Researcher: The target is a DUF1272 domain-containing protein from Burkholderiales, and the binder is a nanobody. Both are numbered sequentially along the chains shown.
Target sequence: MQLSPERNAMLELRPSCEHCAKPLPPHAADARICSYECTFCAACAEQLLQDVCPNCGGGFVPRPIRPARDWKNGNYLGNDPARTEPKYRPVDLAAHAGLVARLRNVPPQER
Starting binder: QVQLQESGGGLVQAGGSLRLSCAASGYTISNLWMGWYRQAPGKEREFVAAIFSSGTIIYADSVKGRFTISRDNAKNTVYLQMNSLKPEDTAVYYCAAIDEVTGDEMYWGQGTQVTVSS

Co-folded model of the target and the binder:
């Protein structure tokens, strides 16, 4: 038995938007993540969540692409696949609006 | 290129059942994520249920235990069995699909009305 600590700490590629359930495969250009890896499509993150993560209050960034081919060192979807189990946890947008109001004048790097 | 046609909507008494169908053409559904959304008057469209190409299924909490999504690849059709219907389930129901490999845009059907009377 061996352990691969890098694989245990690896960015989790979640298969769908947690708010609207839209699929977000590894190559999706519109996947957005927060620092705790909550995953949303760009439309939800920008238009509904207003760039405030409902779980932590932080900002969103585009999700990095994990390569489909082994270009270097075996670091690719073939060795390190995306999660297959969807996470669906729609945001209570009315409750979220309060968090947005508290943070609207606070740049993400000062939150 | 993918065309989706919903059917099976109608008027039903509370506690009753309906089965919605979504027939796809122009693409094989076994390669698609397929889902159902609904929109009541004055409300935003909300997620109901989906089946991934892998066969993994998710449901909105409000319908879990009452609704069942299934897929018949031979008929290129997705179904939504709706049991124990409530007036709150009244909405236009939309079938949706997206190619999980390209992940570009959702394809939408025209919608079918479901009305649940008390």
């Amino acid at each position: 038995m061996q352990l691969s600590p890098e694989r245990n700490a690896m960015l989790e590629l979640r298969p769908s938007c947690e708010h609207c359930a839209k699929p977000l495969p590894p190559h999706a250009a519109d996947a957005r993540i927060c620092s705790y890896e909550c995953t949303f499509c760009a439309a939800c993150a920008e238009q509904l969540l207003q760039d405030v993560c409902p779980n932590c209050g932080g900002g969103f960034v585009p999700r990095p692409i994990r390569p489909a081919r082994d270009w270097k060192n075996g670091n690719y979807l073939g060795n390190d696949p995306a999660r297959t189990e969807p996470k669906y946890r729609p945001v209570d947008l009315a409750a979220h609006a309060g968090l947005v109001a508290r943070l609207r004048n606070v740049p993400p790097q000062e939150r | 290129q993918v065309q989706l046609q919903e059917s099976g909507g109608g008027l039903v008494q509370a506690g009753g059942s309906l089965r919605l169908s979504c027939a796809a053409s122009g693409y094989t559904i076994s390669n698609l994520w397929m889902g159902w959304y609904r929109q009541a008057p004055g409300k935003e469209r909300e997620f109901v249920a989906a089946i991934f190409s892998s066969g993994t299924i998710i449901y909105a909490d409000s319908v879990k235990g009452r609704f069942t999504i299934s897929r018949d690849n031979a008929k290129n059709t997705v179904y939504l069995q709706m049991n124990s219907l409530k007036p709150e389930d009244t909405a236009v129901y939309y079938c949706a699909a997206i190619d999980e490999v390209t992940g570009d845009e959702m394809y939408w059907g025209q919608g079918t009305q479901v009305t649940v009377s008390s």
Where does the binder sit?

Modeller: On target loops, in two stretches: P15 to H27, and R83 to Y88. In the starting model, binder W33 (CDR1) and I98 (CDR3) lie against the target's P23. M106 (CDR3) covers K22, and F47 (framework) covers A21 and Y88. In CDR2, F52 meets P15, S16 and P86, while T56 and I58 meet P86. The side chain of framework Y37 hydrogen-bonds to the backbone of C20. All of this is modelled, and whether a mutation helps or hurts binding is likewise computed, from how a structure prediction model rated the interface; nothing here is measured.

Researcher: The first trial is W33L/E100D, in CDR1 and CDR3. Favourable or unfavourable for binding?

Modeller: Unfavourable by a wide margin, in the prediction, so the working design stays as it is. W33 covers the target's P23, and E100 only grazes P25. With both changed, the model settles on no reliable docking, so there are no new contacts to read. Losing tryptophan's broad aromatic surface against a proline is a plausible cause, but the pair can't be separated here.

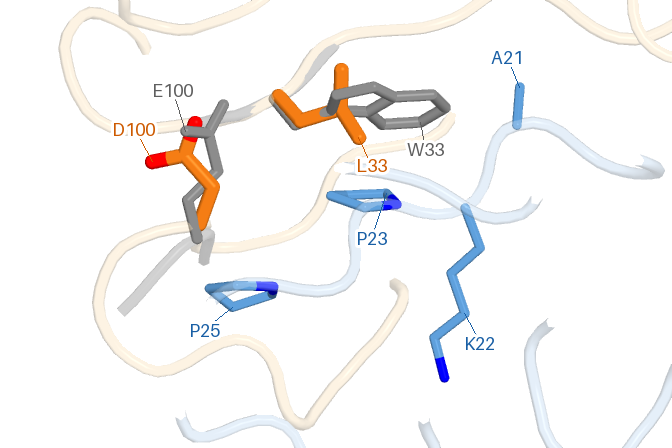
W33L/E100D laid onto the earlier pose, with old side chains gray, new ones orange and the target's A21, K22, P23 and P25 blue. Throughout, dashed lines are the polar contacts of just the one model drawn; the text counts only contacts that most of the models share.

Researcher: Next is W33V/Y59F, in CDR1 and CDR2. How does it compare with the working design?

Modeller: It is predicted to bind far worse, and the working design is kept. Valine is much smaller than the tryptophan resting on P23. Y59F removes only a hydroxyl, from a residue that lightly touches the target's Y88. The docked arrangement is again unreliable, and the trial doesn't say which mutation did the harm.

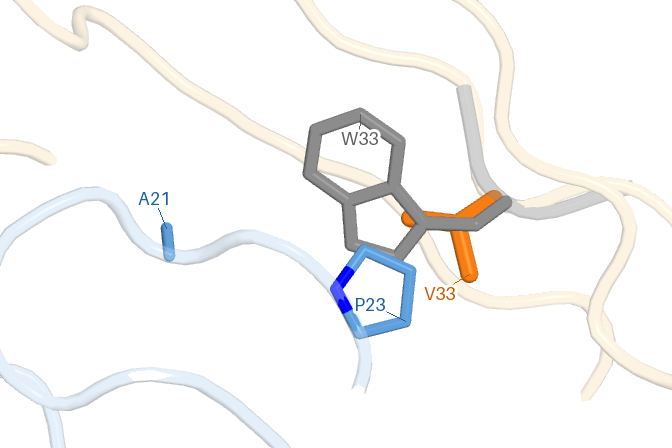
W33V laid onto the earlier pose, near the target's A21 and P23.

Researcher: M106Y swaps a CDR3 side chain that lies on the target's K22. Does it reduce binding?

Modeller: No, predicted binding holds about level, and the working design is unchanged. Y106 still covers K22, and binder I98 now reaches K22 too. Probably either side chain, flexible or aromatic, can rest along the carbon chain of a lysine.

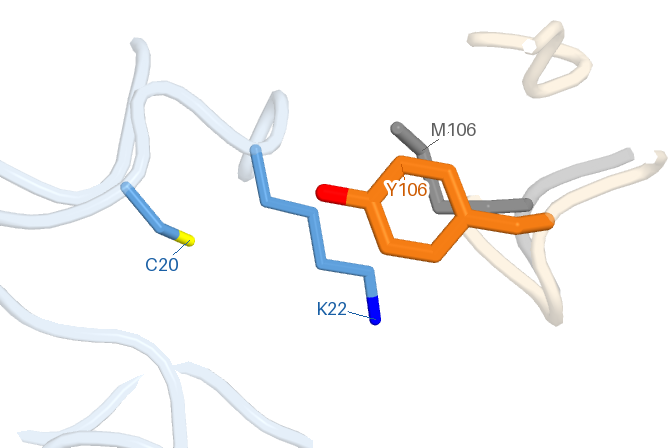
M106Y beside the target's C20 and K22.

Researcher: W33M changes the CDR1 tryptophan alone. Does the binder become less sticky toward the target?

Modeller: Yes, far less sticky by the prediction, so W33 stays. The contact with P23 gives way to a docking the model can't place with confidence. With no second mutation to blame, this trial ties the loss to position 33. Methionine is greasy and fairly long, so what is missing is probably the flat aromatic surface.

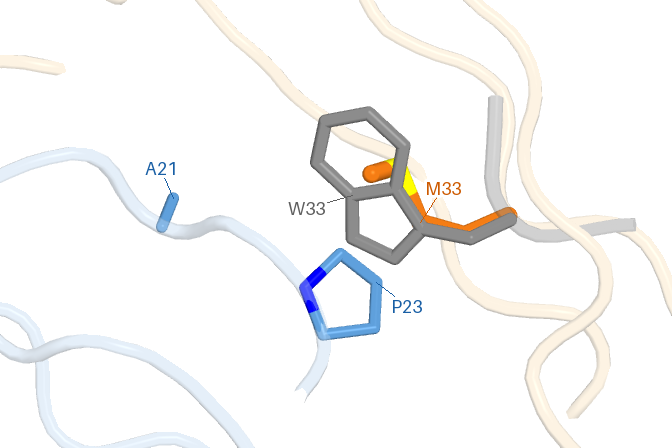
W33M near the target's A21 and P23.

Researcher: T56W puts a large aromatic in CDR2, where threonine touches the target's P86. Favourable or not?

Modeller: Favourable, according to the prediction, and T56W joins the working design. W56 spans T84, E85 and P86. Nearby, binder S54 now touches T84 and I58 reaches Y88, though the hydrogen bond from Y37 to the backbone of C20 disappears. The larger surface over the target's second stretch likely outweighs that loss.

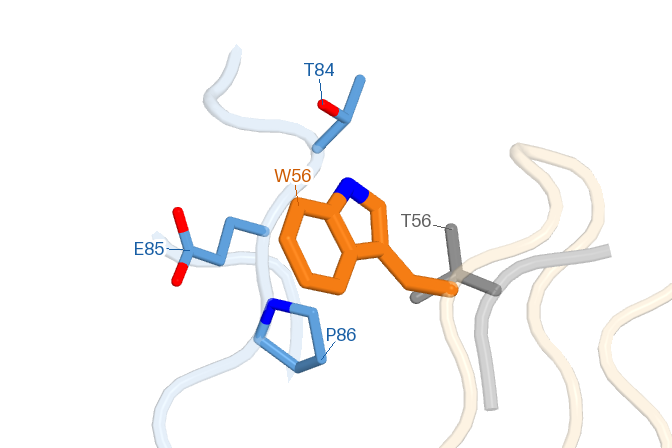
T56W against the target's T84, E85 and P86.

Researcher: V101D places a negative charge in CDR3, next to the target's H27. How does it compare with the working design?

Modeller: It is expected to bind comparably, and V101 is retained. The link to H27 is a hydrogen bond made by the binder's own backbone at 101, and it survives the swap. That probably explains why the side chain matters little.

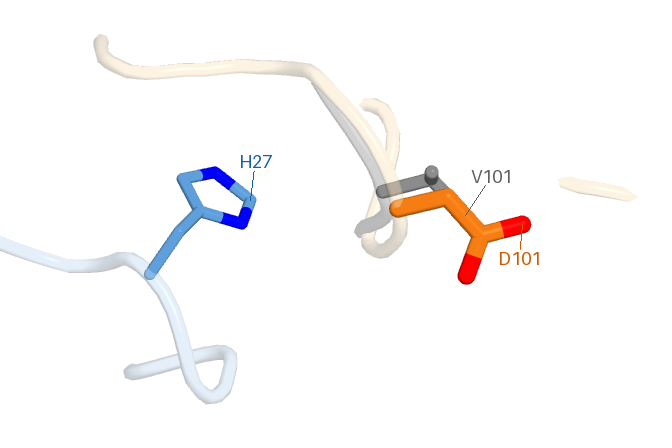
V101D beside the target's H27.

Researcher: F52Q replaces a CDR2 aromatic with a polar side chain. F52 covers the target's P15, S16 and P86. Does binding drop?

Modeller: Yes, the model predicts a plain reduction, so F52 remains. Q52 keeps P86 but loses P15 and S16. The Y37 hydrogen bond to the backbone of C20 returns, without making up the difference. A polar, non-aromatic side chain is likely a poorer cover for the two prolines.

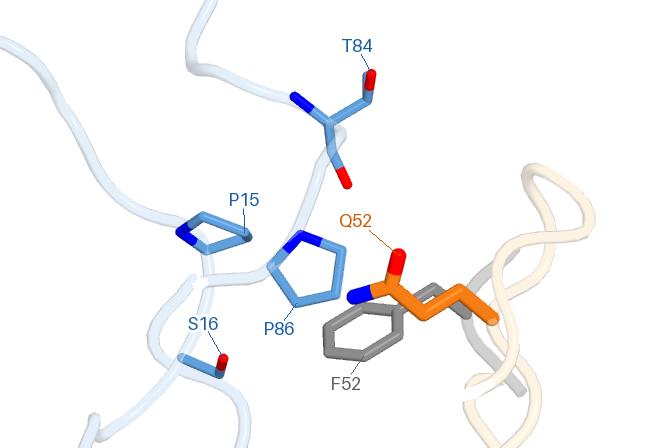
F52Q among the target's P15, S16, T84 and P86.

Researcher: V101A trims the CDR3 side chain near H27. Is the binder less sticky?

Modeller: No, about equally sticky in the prediction, and the working design stands. Here the backbone hydrogen bond to H27 fades to a light touch. Meanwhile Y37 regains its bond to the backbone of C20, and M106 again covers K22. Those gains may offset the loss.

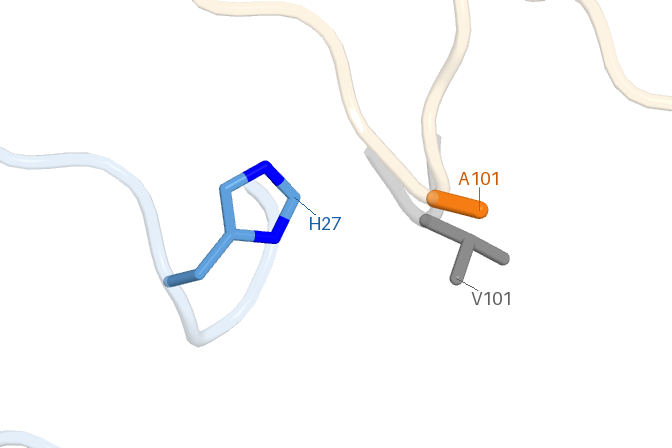
V101A beside the target's H27.

Researcher: S54L, in CDR2, offers a greasy side chain where serine touches the target's T84. Favourable or unfavourable?

Modeller: Neither; it looks neutral in the prediction, and S54 is kept. L54 stays on T84, and W56 gains a side-chain hydrogen bond to that residue's backbone. The contacts don't explain why this addition brings no benefit.

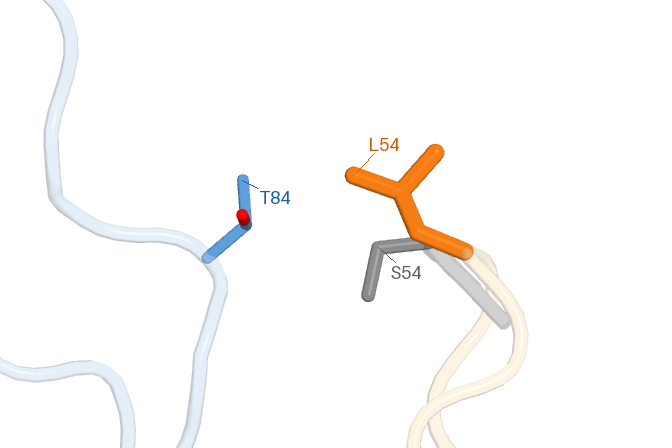
S54L beside the target's T84.

Researcher: V101I is a small enlargement of the same CDR3 side chain. How does it fare against the working design?

Modeller: Its predicted binding is about the same, and V101 stays. The backbone hydrogen bond to the target's H27 is intact, and the slightly bulkier side chain adds no contact of its own.

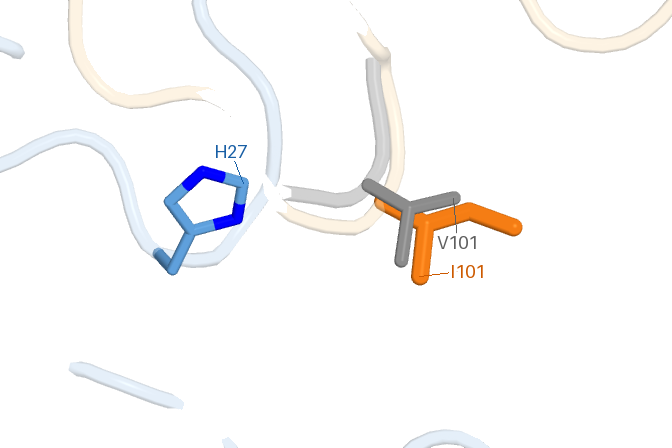
V101I beside the target's H27.

Researcher: W33L/F52V shrinks two aromatics together, one in CDR1 and one in CDR2. Does that reduce binding?

Modeller: Yes, severely, by the model's estimate, and neither mutation is adopted. W33 had covered P23, and F52 had covered P15, S16 and P86. No dependable docking remains. Both replacements are smaller and lack a ring, which fits the loss, but the trial can't divide the blame.

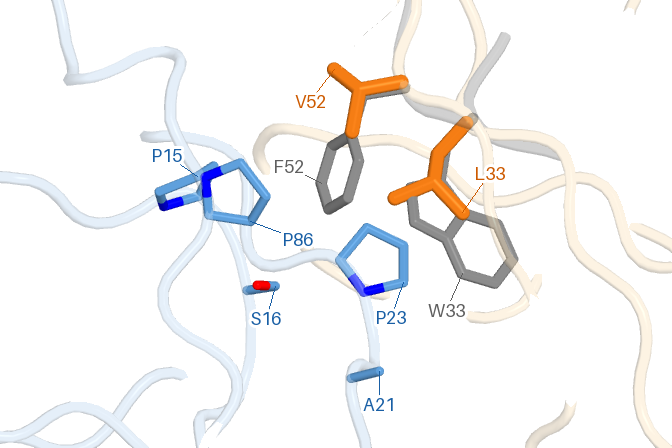
W33L/F52V laid onto the earlier pose, near the target's P15, S16, A21, P23 and P86.

Researcher: F52L tests leucine alone at the CDR2 position. Does the binder become less sticky?

Modeller: Yes, much less sticky in the prediction, so F52 stays. The model finds no docking it trusts, and the contacts with P15, S16 and P86 can't be relied on. Leucine is greasy but not aromatic, which suggests that the ring matters here. Why leucine does worse than glutamine isn't clear from the contacts.

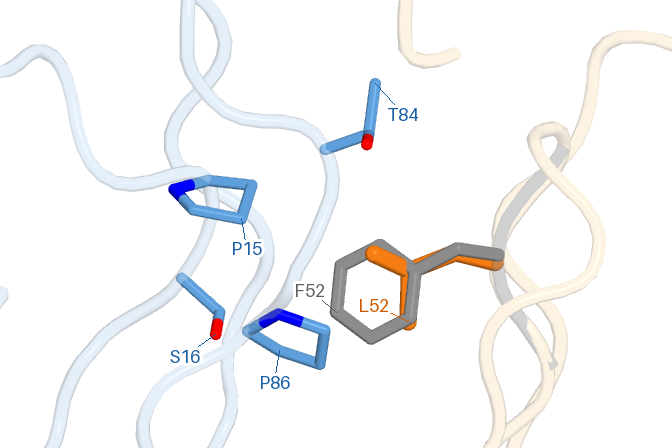
F52L among the target's P15, S16, T84 and P86.

Researcher: W33R/T102E brings a positive charge into CDR1 and a negative one into CDR3. Favourable or unfavourable?

Modeller: Strongly unfavourable, as predicted, and the working design is unchanged. W33 had rested on P23, and T102 had only brushed H27. With both altered, no docking is reliable. Arginine offers charge where an aromatic had met a proline, with the target's positive K22 close by. That probably hurts, though T102E can't be cleared.

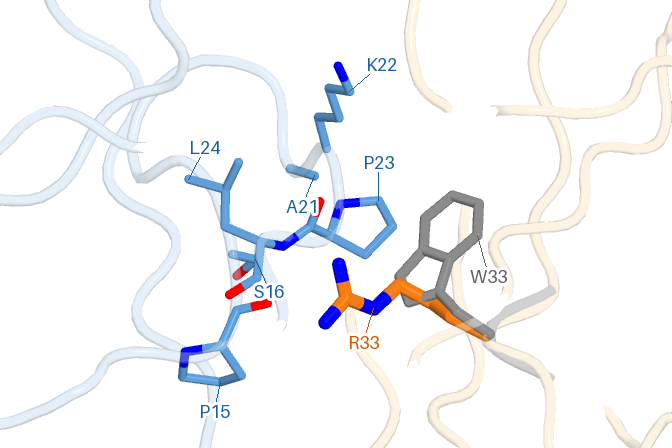
W33R laid onto the earlier pose, near the target's P15, S16, A21, K22, P23 and L24.

Researcher: S54Y/D104S changes CDR2 beside the target's T84, and CDR3 near H27. How does it compare?

Modeller: It is predicted to bind better, and both mutations enter the working design. Y54 touches T84 and its side chain hydrogen-bonds to that residue's backbone. S104 has no steady contact, where D104 had a slight one with H27. Y37 bonds to the backbone of C20 again and M106 covers K22, while F52 loses S16 and W56 loses T84. Tyrosine's mix of ring and hydroxyl probably suits T84, but the pair shares the credit.

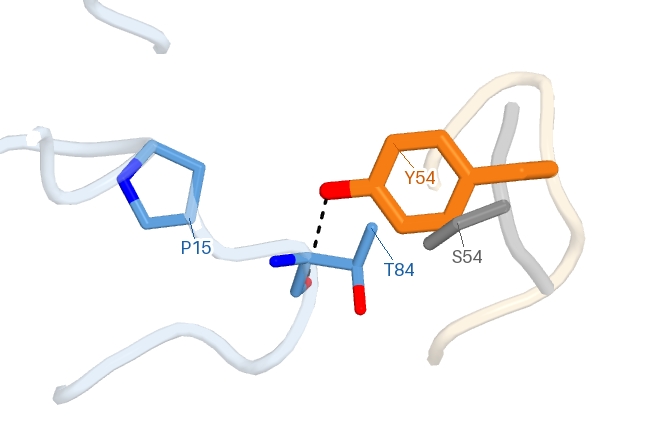
S54Y beside the target's P15 and T84.

Researcher: I98E trades a greasy CDR3 side chain on the target's P23 for an acidic one. Does it reduce binding?

Modeller: No, the prediction has it increasing binding, and I98E is carried forward. E98 keeps its contact with P23 and adds a salt bridge with K22. Opposite charges meeting is the likely reason.

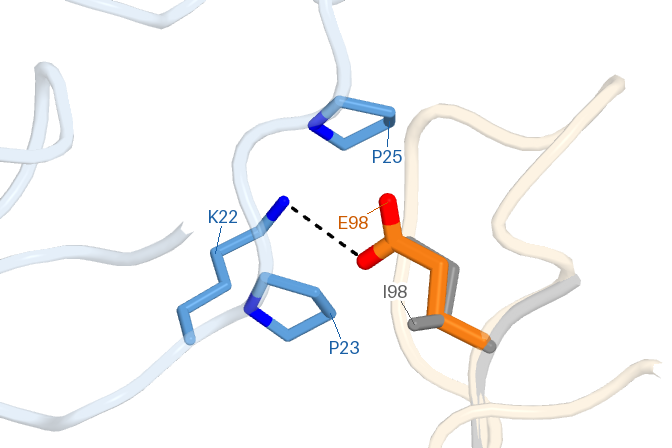
I98E near the target's K22, P23 and P25.

Researcher: V101D comes up again, now on the changed working design. Is the binder less sticky this time?

Modeller: No, equally sticky, as far as the model can tell, and V101 stays. This time the backbone hydrogen bond to H27 weakens to a light touch, yet the predicted binding holds. That bond is probably not decisive.

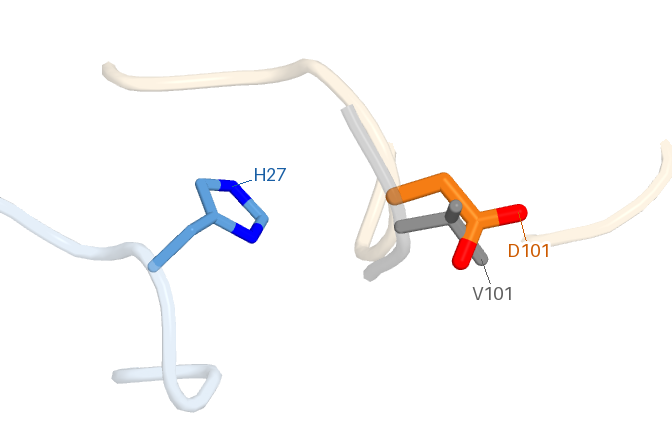
V101D beside the target's H27, in the later working design.

Researcher: So which design is the overall best?

Modeller: The one carrying S54Y, T56W, I98E and D104S. It is predicted to bind far better than the start, with moderate confidence in its modelled interface.
Final binder: QVQLQESGGGLVQAGGSLRLSCAASGYTISNLWMGWYRQAPGKEREFVAAIFSYGWIIYADSVKGRFTISRDNAKNTVYLQMNSLKPEDTAVYYCAAEDEVTGSEMYWGQGTQVTVSS

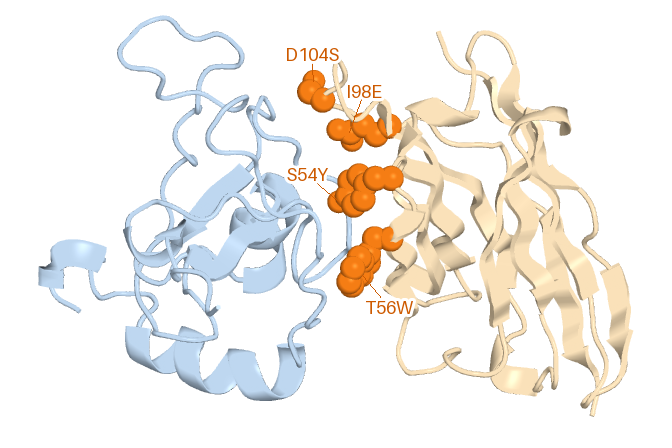
The whole final complex, with the target pale blue, the binder pale orange and the side chains that differ from the start as orange spheres.

Researcher: What does this target want from a binder?

Modeller: The predictions favor aromatics over its prolines. Position 33 calls for tryptophan against P23: methionine alone fails badly, and leucine, valine and arginine fail in pairs. Position 52 calls for phenylalanine across P15, S16 and P86; glutamine costs binding, and leucine costs far more. Tryptophan at 56 extends the cover over E85 and P86.

At 54, tyrosine is favored beside T84, with the doubt that D104S came along; leucine there is merely neutral. At 98, an acid suits K22 while still touching P23. Position 106 accepts methionine or tyrosine over K22. Position 101 tolerates valine, alanine, isoleucine or aspartate, so it offers little to gain.

What to avoid, then, is giving up the aromatics at 33 and 52, whether for smaller greasy side chains or for polar or charged ones. Whether any of these designs truly binds remains unknown.